Tuning a nanobody against a Bacillota ureidoglycolate hydrolase

The chemical problem at this site on ureidoglycolate hydrolase, an enzyme from Bacillota, was one of mixed demands. Greasy side chains lay among amides, acids and arginines, mostly on loops, so a binder had to cover hydrophobic surface without leaving the neighboring polar groups buried and unpaired. Every structure and every effect on binding described here was a computed prediction, and none was measured.

The target sequence: MREIQVQKLTKDNFGKYGEFLDLLDESELKKKSIFQEGFFADVVALEFNQGNQPTISVCHVKKQSDNIISFLEAHQYACEGLLPLDGDVIIFVGIMDRDFRTESIEAFYVPKGTFVKLNPLIVHGTQYPVDKEDVHIVCILPGRTFKNDMLSRRLETGEQIRITRGCKK

The starting binder, a 117-residue nanobody: QVQLQESGGGLVQAGGSLRLSCAASGSISSLYSTGWYRQAPGKQRELVAVITSRGTHYADSVKGRFTISRDNAKNTVYLQMDSLRPEDTAVYYCNALQKTKTFRLYWGQGTQVTVSS

This is the structural model for those sequences.
């Protein structure tokens, strides 16, 4: 089984997939907002087109003994916001390639309170709690994205990927 | 700005073929992806096919029967629909996602496809 190591979010390694912002770090919020105290406006923008009502969904994920990637999804035109509410998680992302090929898939550590924006066509899926037994993640998408803007692939057993935090070279 | 115009819809017998066209005007050199969607009466809109610079993708229900392609000289994306079935009856919409500093989505007005049995 192929293994990938979890990476820390940096602008260099995540920029091709989207953006992220620690919503609890006021020094970072001040860089985005014209307001400098108590209220920080427009710190992340999700491009939802006319007629696409933004919605909030909640993913409730449970800690597993082995973090396996087995299901991939992507949205052709929808960007997606993710916010871990109550614990740190690992996410995976990749570039949409022919036949949902998995060579570009990378994994990232997302602290509680860090907002992640995924660009359209970024391959992704479930999230994996790091320390807590379960975590709730806010997902922000245009309404009915899971019905009308969904590309997906279930990986065969030989194609599945294990996410590790301390994988040896 | 991108404007999209679908054409090529019509009435066809089961087993037949149609080719839909999605003609784009404006700044198509910055297009990130183009997709075909369909909506049957009383049903949700569903993705049919997508084309990007990295490849093509299809819904399982049309895989092997439909082919999406692009002619950059004509600024047109096509959906070749073969082996048509009555359940393919729907209004077909194209869209285009443009990436500049932000993502912008444009929809066509749709073209009707009716497959009679």
């Amino acid at each position: 089984m192929r293994e990938i190591q979890v990476q820390k979010l940096t602008k260099d390694n995540f920029g091709k997939y989207g953006e992220f912002l620690d919503l609890l770090d006021e020094s970072e919020l001040k860089k985005k907002s014209i307001f400098q105290e108590g209220f920080f406006a427009d710190v992340v923008a999700l491009e939802f087109n006319q007629g696409n009502q933004p919605t909030i969904s909640v993913c409730h994920v449970k800690k597993q003994s082995d973090n396996i990637i087995s299901f991939l999804e992507a949205h052709q035109y929808a960007c997606e916001g993710l916010l871990p509410l109550d614990g740190d998680v690992i996410i995976f992302v990749g570039i949409m390639d022919r036949d949902f090929r998995t060579e570009s898939i990378e994994a990232f550590y997302v602290p509680k309170g860090t907002f992640v924006k995924l660009n359209p066509l970024i391959v992704h899926g479930t999230q994996y709690p790091v320390d807590k037994e379960d975590v709730h993640i806010v997902c922000i998408l245009p309404g009915r994205t899971f019905k009308n803007d969904m590309l997906s692939r279930r990986l065969e057993t030989g194609e599945q990927i294990r996410i590790t935090r301390g994988c040896k070279k | 700005q991108v404007q999209l115009q679908e054409s090529g819809g019509g009435l066809v017998q089961a087993g037949g073929s149609l080719r839909l066209s999605c003609a784009a005007s404006g700044s198509i050199s910055s297009l990130y992806s183009t997709g075909w969607y369909r909506q049957a009466p009383g049903k949700q809109r569903e993705l049919v096919a997508v084309i990007t610079s990295r490849g093509t993708h299809y819904a399982d229900s049309v895989k092997g029967r439909f082919t999406i392609s692009r002619d950059n000289a004509k600024n047109t994306v096509y959906l070749q629909m073969d082996s048509l079935r009555p359940e393919d009856t729907a209004v077909y919409y194209c869209n285009a996602l443009q990436k500049t500093k932000t993502f912008r989505l444009y929809w066509g007005q749709g073209t009707q496809v009716t497959v009679s049995s």

Numbering runs sequentially along each chain rather than following an antibody scheme. At the start, the binder's S33, Y37 and N95 hydrogen bonded to the target's Q76, while its Y37, L97, L105 and W107 lay against the target's Y77. CDR2 reached the target's stretch from I95 to R98. A script chose the substitutions, and each variant was built on and compared with the best design so far, the incumbent. Substitutions always refer to the binder.

With Y32W in CDR1, recognition of the target was predicted to deteriorate sharply. Y32 had rested on the target's L121, whereas the tryptophan variant could not be placed reliably at all. The larger indole may not have fitted there, though without a trustworthy complex that remained a guess. Tyrosine stayed.

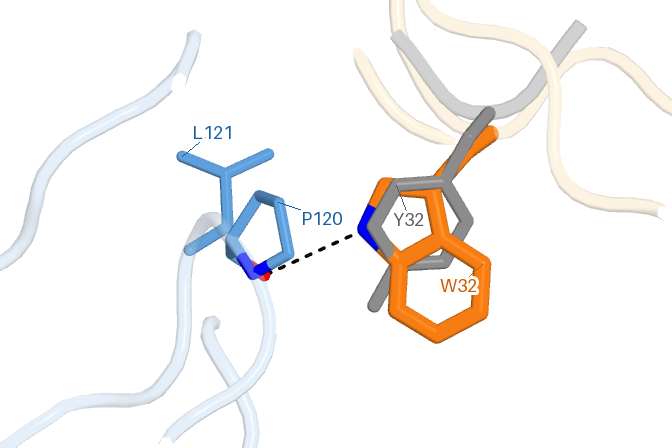
Y32W beside the target's P120 and L121, with the old side chain in gray, the new one in orange and target residues in blue, as in all the close-ups. Throughout, dashed lines are the polar contacts of just the one model drawn; only those that persist from model to model count as bonds in the text.

If you made R104K in CDR3, predicted binding went up. Arginine and lysine both only grazed the target's N49, so the position itself explained little. The gains came elsewhere: the binder's Y32 settled against the target's P120 and hydrogen bonded to its backbone, and the binder's H57 bonded to the backbone of the target's D97. The effect was presumably indirect, perhaps through how the loops sat. This variant became the incumbent.

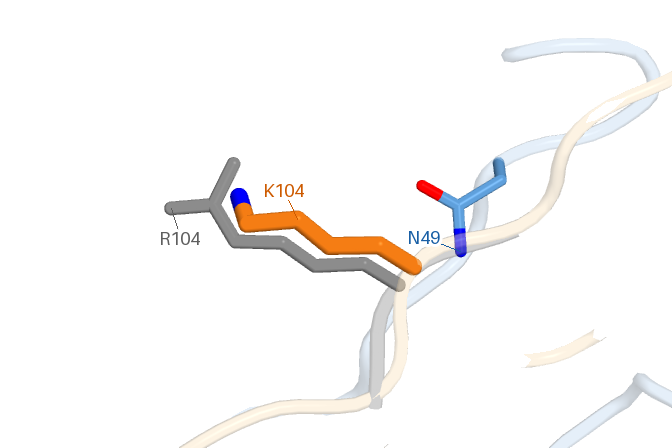
R104K next to the target's N49.

R54G in CDR2 with L97V in CDR3 yielded a binder expected to grip far less firmly than the incumbent. R54 had lain along the target's I95 and D97, forming a salt bridge with the latter, and L97 had touched the target's Y77 and P120. Glycine removed a charge pair and valine shortened a hydrophobic contact. No credible complex emerged, either change could have been responsible, and both were dropped.

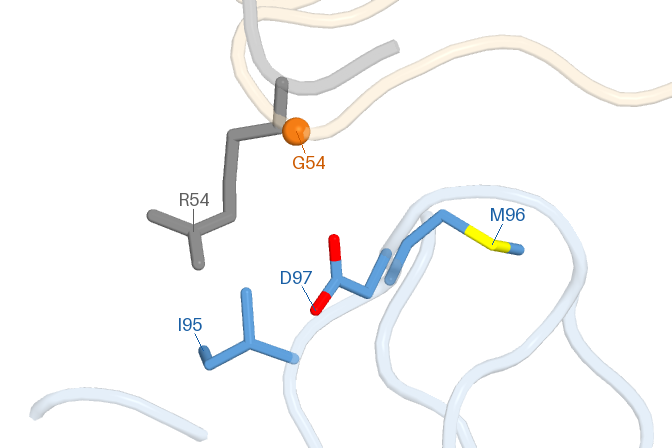
R54G with the target's I95, M96 and D97.

When F103Y was made in CDR3, predicted recognition continued essentially unaltered. The tyrosine ring kept phenylalanine's contacts with the target's N119 and P120 but left E47, and the binder's Y32 lost its hold on P120. The added hydroxyl seemed tolerated without offering anything, and the incumbent stood.

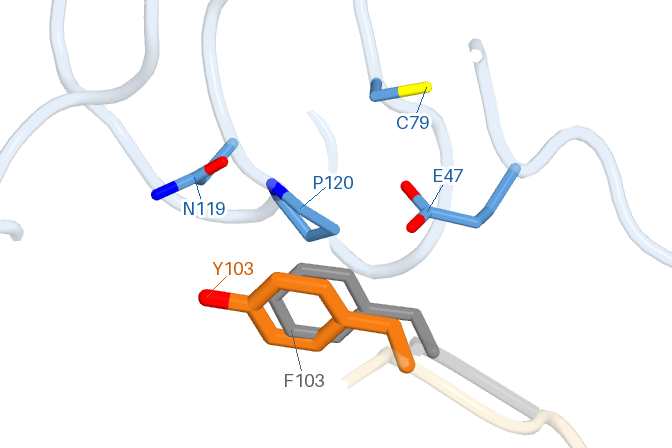
F103Y among the target's E47, C79, N119 and P120.

If you combined Y58G in CDR2 with L97R in CDR3, modelled binding went down steeply. Y58 had hardly reached the target's L151, although glycine there could have loosened the binder's own structure. Arginine put a long, charged side chain where leucine had met the rings of the target's Y77 and P120, plausibly a poor trade. The variant had no dependable placement to check either idea against, and it was discarded.

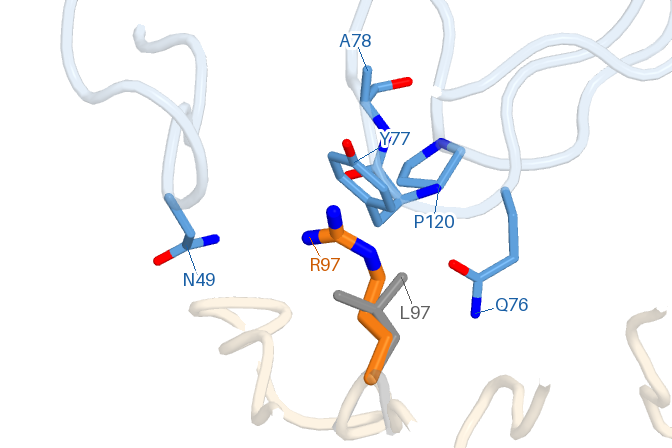
L97R, laid onto the earlier design's pose, with the target's N49, Q76, Y77, A78 and P120.

L97F with T102H, both in CDR3, gave a much weaker predicted grip. Rings replaced the leucine against the target's Y77 and P120 and the small threonine against its E47, and the complex again became uncertain. Neither was kept. Smaller, charged and aromatic replacements for L97 had now all fared badly, suggesting a need for leucine's particular shape, but each had come with a second substitution.

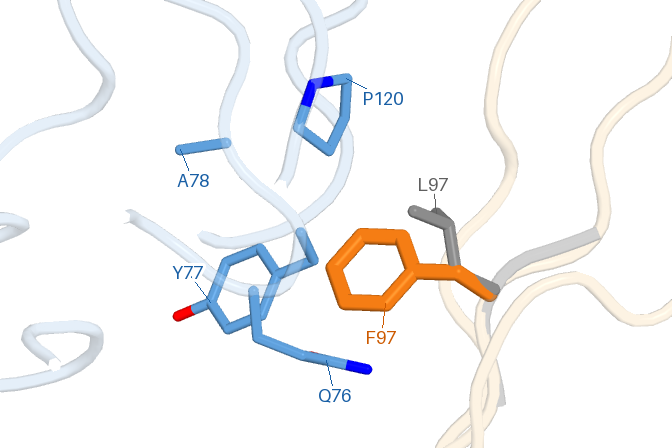
L97F, overlaid on the earlier design's pose, near the target's Q76, Y77, A78 and P120.

Once T56P and H57V were made in CDR2, recognition was predicted to improve. T56 had lacked any steady contact, but P56 formed a main-chain hydrogen bond with the target's D99. V57 gave up histidine's contact with the target's R98 and its bond to the D97 backbone, kept M96 and L151, and added F100, an all-hydrophobic set suited to an aliphatic side chain. The binder's R54 also paired backbones with the target's R98, and the backbone of its R45 bonded to the target's N148. The credit could not be divided, and both substitutions were carried forward.

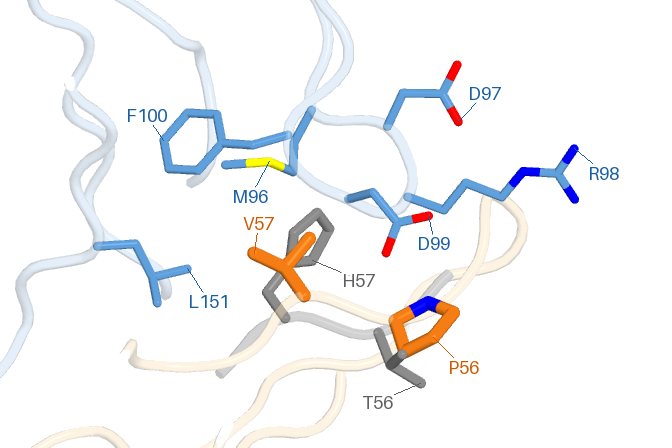
H57V and T56P with the target's M96, D97, R98, D99, F100 and L151.

If you introduced G55P in CDR2 and T102S in CDR3, computed binding fell a long way. Serine still touched the target's E47, as threonine had, and proline pressed on the target's R98, which glycine had only brushed. However, the main-chain bonds from the binder's R54 and P56 to the target's R98 and D99 disappeared. Proline probably could not adopt the backbone shape that glycine allowed, though a cost from serine could not be excluded. The incumbent was retained.

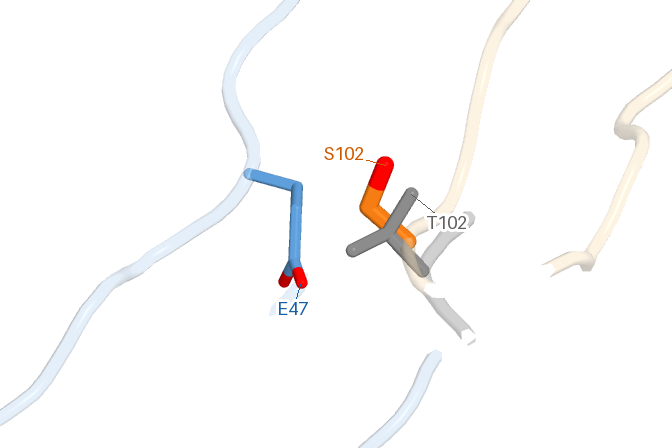
T102S beside the target's E47.

L105T in CDR3 produced a binder predicted to hold the target less firmly. Leucine had spanned the target's N49, Q50 and Y77, while the shorter, more polar threonine reached only N49. The binder's Q44 replaced its R45 in bonding to the target's N148, and its V50 slipped off the target's L151. Losing nonpolar cover on Y77 was a likely cause, and leucine remained.

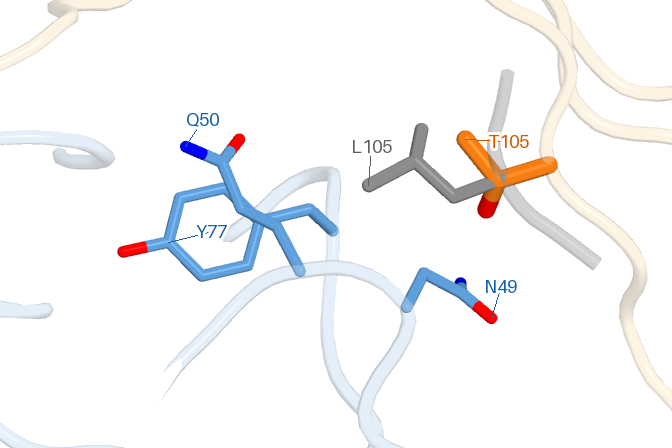
L105T with the target's N49, Q50 and Y77.

With S33N in CDR1 and R54D in CDR2, recognition was expected to deteriorate badly. The nanobody took up a different pose. N33 still hydrogen bonded to the target's Q76, now through its backbone too, but D54 abandoned the target's I95, D97 and R98 for a salt bridge with R144 and a hydrogen bond to N148. An acid facing the acidic D97 may have driven the move. The pair was not adopted.

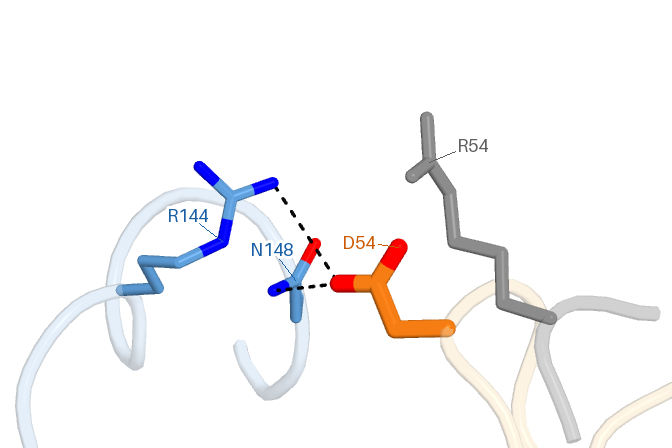
R54D with the target's R144 and N148, the old binder laid onto the new pose.

If you instead paired S33D with R54G, predicted binding also dropped heavily. No convincing complex was found. Aspartate placed a charge where serine's small hydroxyl had bonded to the target's Q76, and glycine again removed the side chain that met its I95 and D97. Either could have done the damage, so the incumbent kept both original residues.

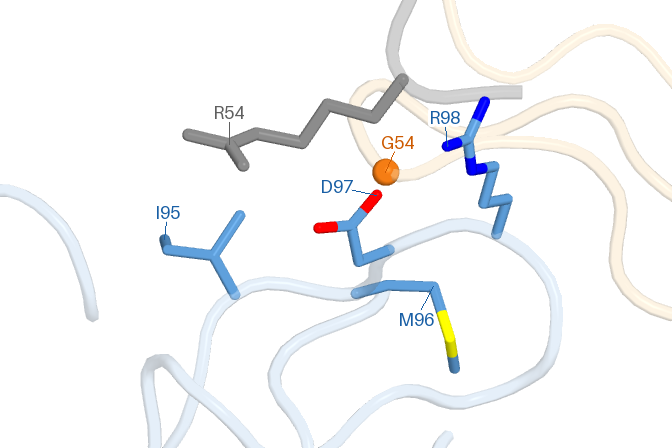
R54G, superimposed on the earlier design's pose, with the target's I95, M96, D97 and R98.

S33R in CDR1 with N95S in CDR3 yielded a far looser predicted grip. Both original residues had hydrogen bonded to the target's Q76. Arginine was probably too long for that arrangement and serine perhaps too short, but the variant gave no reliable pose to inspect and was set aside.

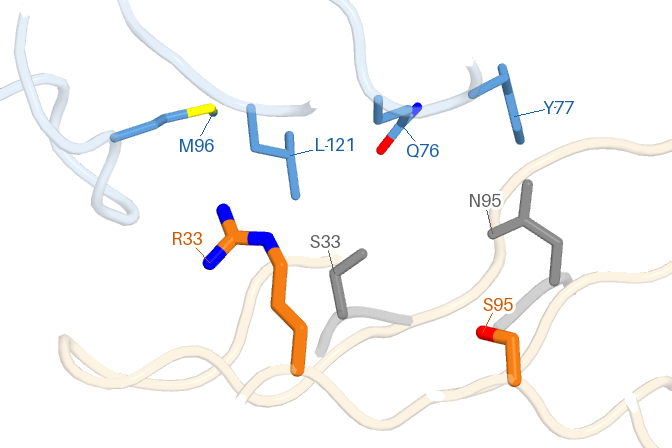
S33R and N95S around the target's Q76, Y77, M96 and L121.

When P56A in CDR2 was made together with F103Y in CDR3, modelled recognition improved. Alanine kept the main-chain bond to the target's D99, so that bond did not require proline. Y103 retained the target's P120 but lost phenylalanine's contact with N119 and its backbone bond to N49, and the binder's Y32 again let go of P120. These contacts did not explain the gain. F103Y alone had been neutral earlier, which hinted at alanine, but the background had since changed. Both entered the incumbent.

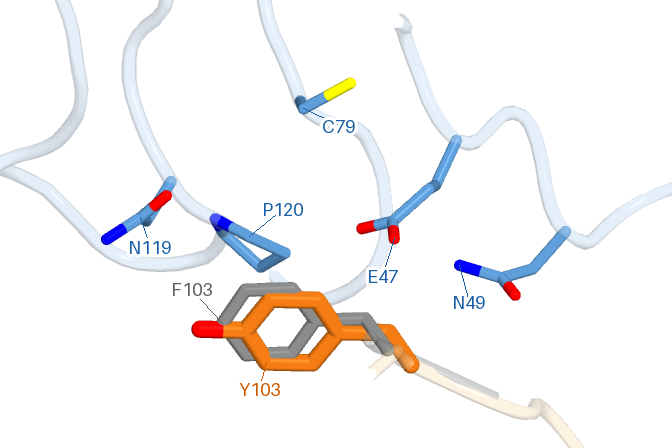
F103Y near the target's E47, N49, C79, N119 and P120.

If you then made A56W and V57L in CDR2, predicted binding rose. Tryptophan preserved the backbone bond to the target's D99 and lay against R98, where an indole can favorably meet an arginine side chain. Leucine kept the target's M96, F100 and L151 and also reached D99. The binder's T52 gained the target's M96 and its Y32 recovered both contacts with P120, while its R54 lost its packing on D97 and its backbone bond to R98. Fuller coverage apparently outweighed those losses, and the two went forward together.

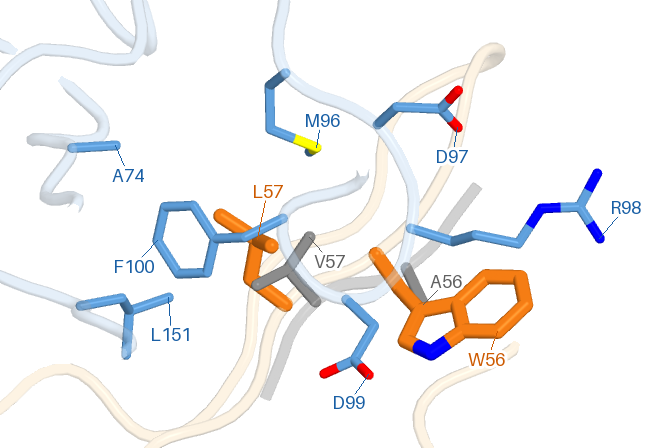
V57L and A56W with the target's A74, M96, D97, R98, D99, F100 and L151.

V50L in CDR2 gave a binder computed to grip much less firmly. Valine had touched the target's Q76, L121 and L151, yet the larger leucine touched only L121. The binder's Y37 lost its hydrogen bond to the target's D149, its R45 lost the one to N148, and its S33 no longer packed against Q76. New bonds from the binder's Y103 to the target's N49 and N119, and Y37 leaning on Q76, did not compensate. The extra bulk seemed to have pushed the surfaces out of register, so valine stayed.

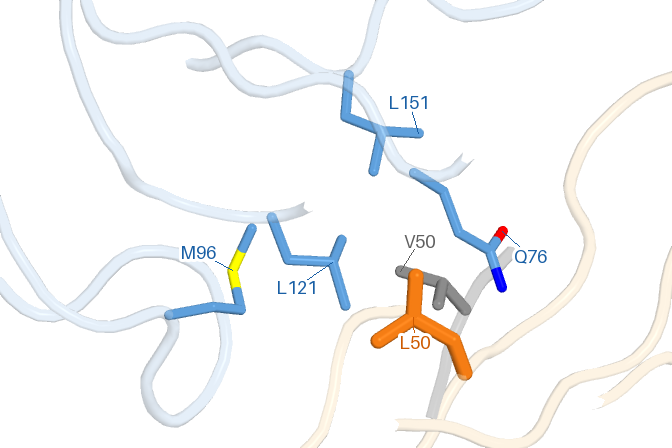
V50L among the target's Q76, M96, L121 and L151.

With A59F in CDR2 and Y103N in CDR3, recognition was predicted to suffer severely. Phenylalanine, like alanine, only skimmed the target's L151. Asparagine made a backbone hydrogen bond to the target's N49 but gave up the ring's contacts with E47 and P120. The binder's Y32 also came off P120, and its S33 stopped packing on the target's Q76. The missing ring was the likelier culprit, although it was not isolated. Neither substitution was kept.

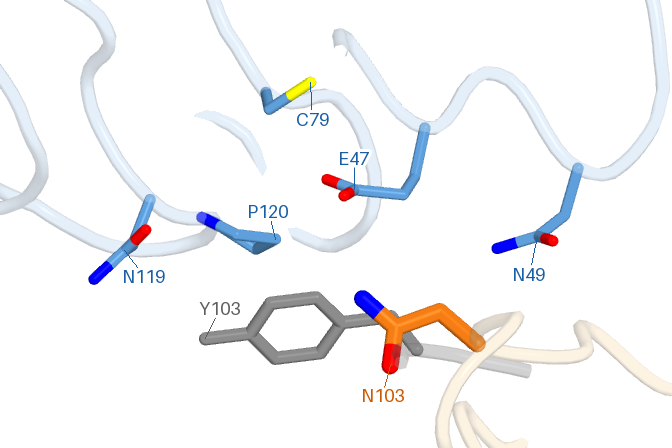
Y103N with the target's E47, N49, C79, N119 and P120.

If you reverted to the starting residues with W56T in CDR2 and Y103F in CDR3, expected binding went down greatly. Threonine maintained the main-chain bond to the target's D99 but left R98 uncovered, and a salt bridge from the binder's K63 to D99 vanished. Phenylalanine touched the target's C79, N119 and P120 but not E47. Since the two rings had earlier performed alike at 103, losing tryptophan was the more plausible cause, though unproven. The incumbent was unchanged.

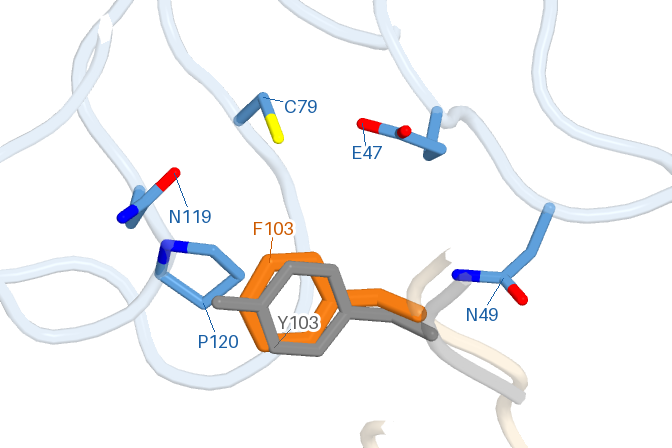
Y103F beside the target's E47, N49, C79, N119 and P120.

The best design overall was therefore the one formed by A56W and V57L. It differed from the start by T56W, H57L, F103Y and R104K, was predicted to bind far better, and had a confidently modelled interface.

Its sequence: QVQLQESGGGLVQAGGSLRLSCAASGSISSLYSTGWYRQAPGKQRELVAVITSRGWLYADSVKGRFTISRDNAKNTVYLQMDSLRPEDTAVYYCNALQKTKTYKLYWGQGTQVTVSS

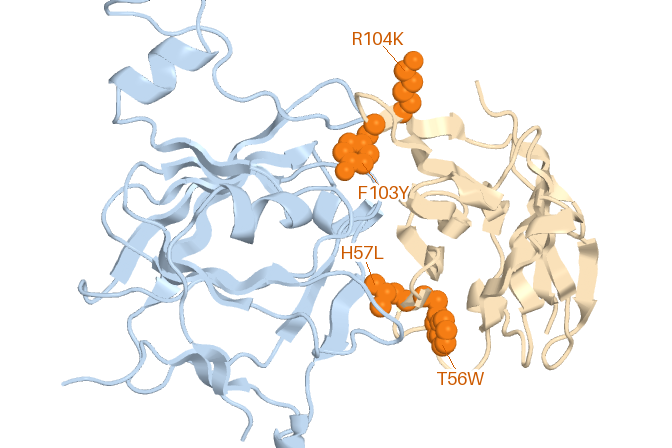
The whole final complex, with the target in pale blue, the binder in pale orange and the side chains that differ from the start as orange spheres.

For this target, the predictions favored compact polar partners for its Q76, supplied by the binder's S33 and N95 alongside Y37. They favored nonpolar cover for the target's Y77 from the binder's L97, L105, Y37 and W107, and for its P120 and L121 from tyrosine at binder position 32, with an aromatic ring at 103 also against P120. CDR2 did best with valine at 50, glycine at 55, tryptophan at 56 over the target's R98, a backbone bond to its D99, and leucine at 57 against its M96, F100 and L151. Lysine was preferred to arginine at 104, apparently indirectly.

The clearest things to avoid, each tested alone, were extra bulk at binder positions 32 and 50 and a short polar residue at 105. The predictions also argued against replacing the binder's S33, R54 or L97, putting proline at 55, or removing the ring at 103, although those warnings rested on paired substitutions.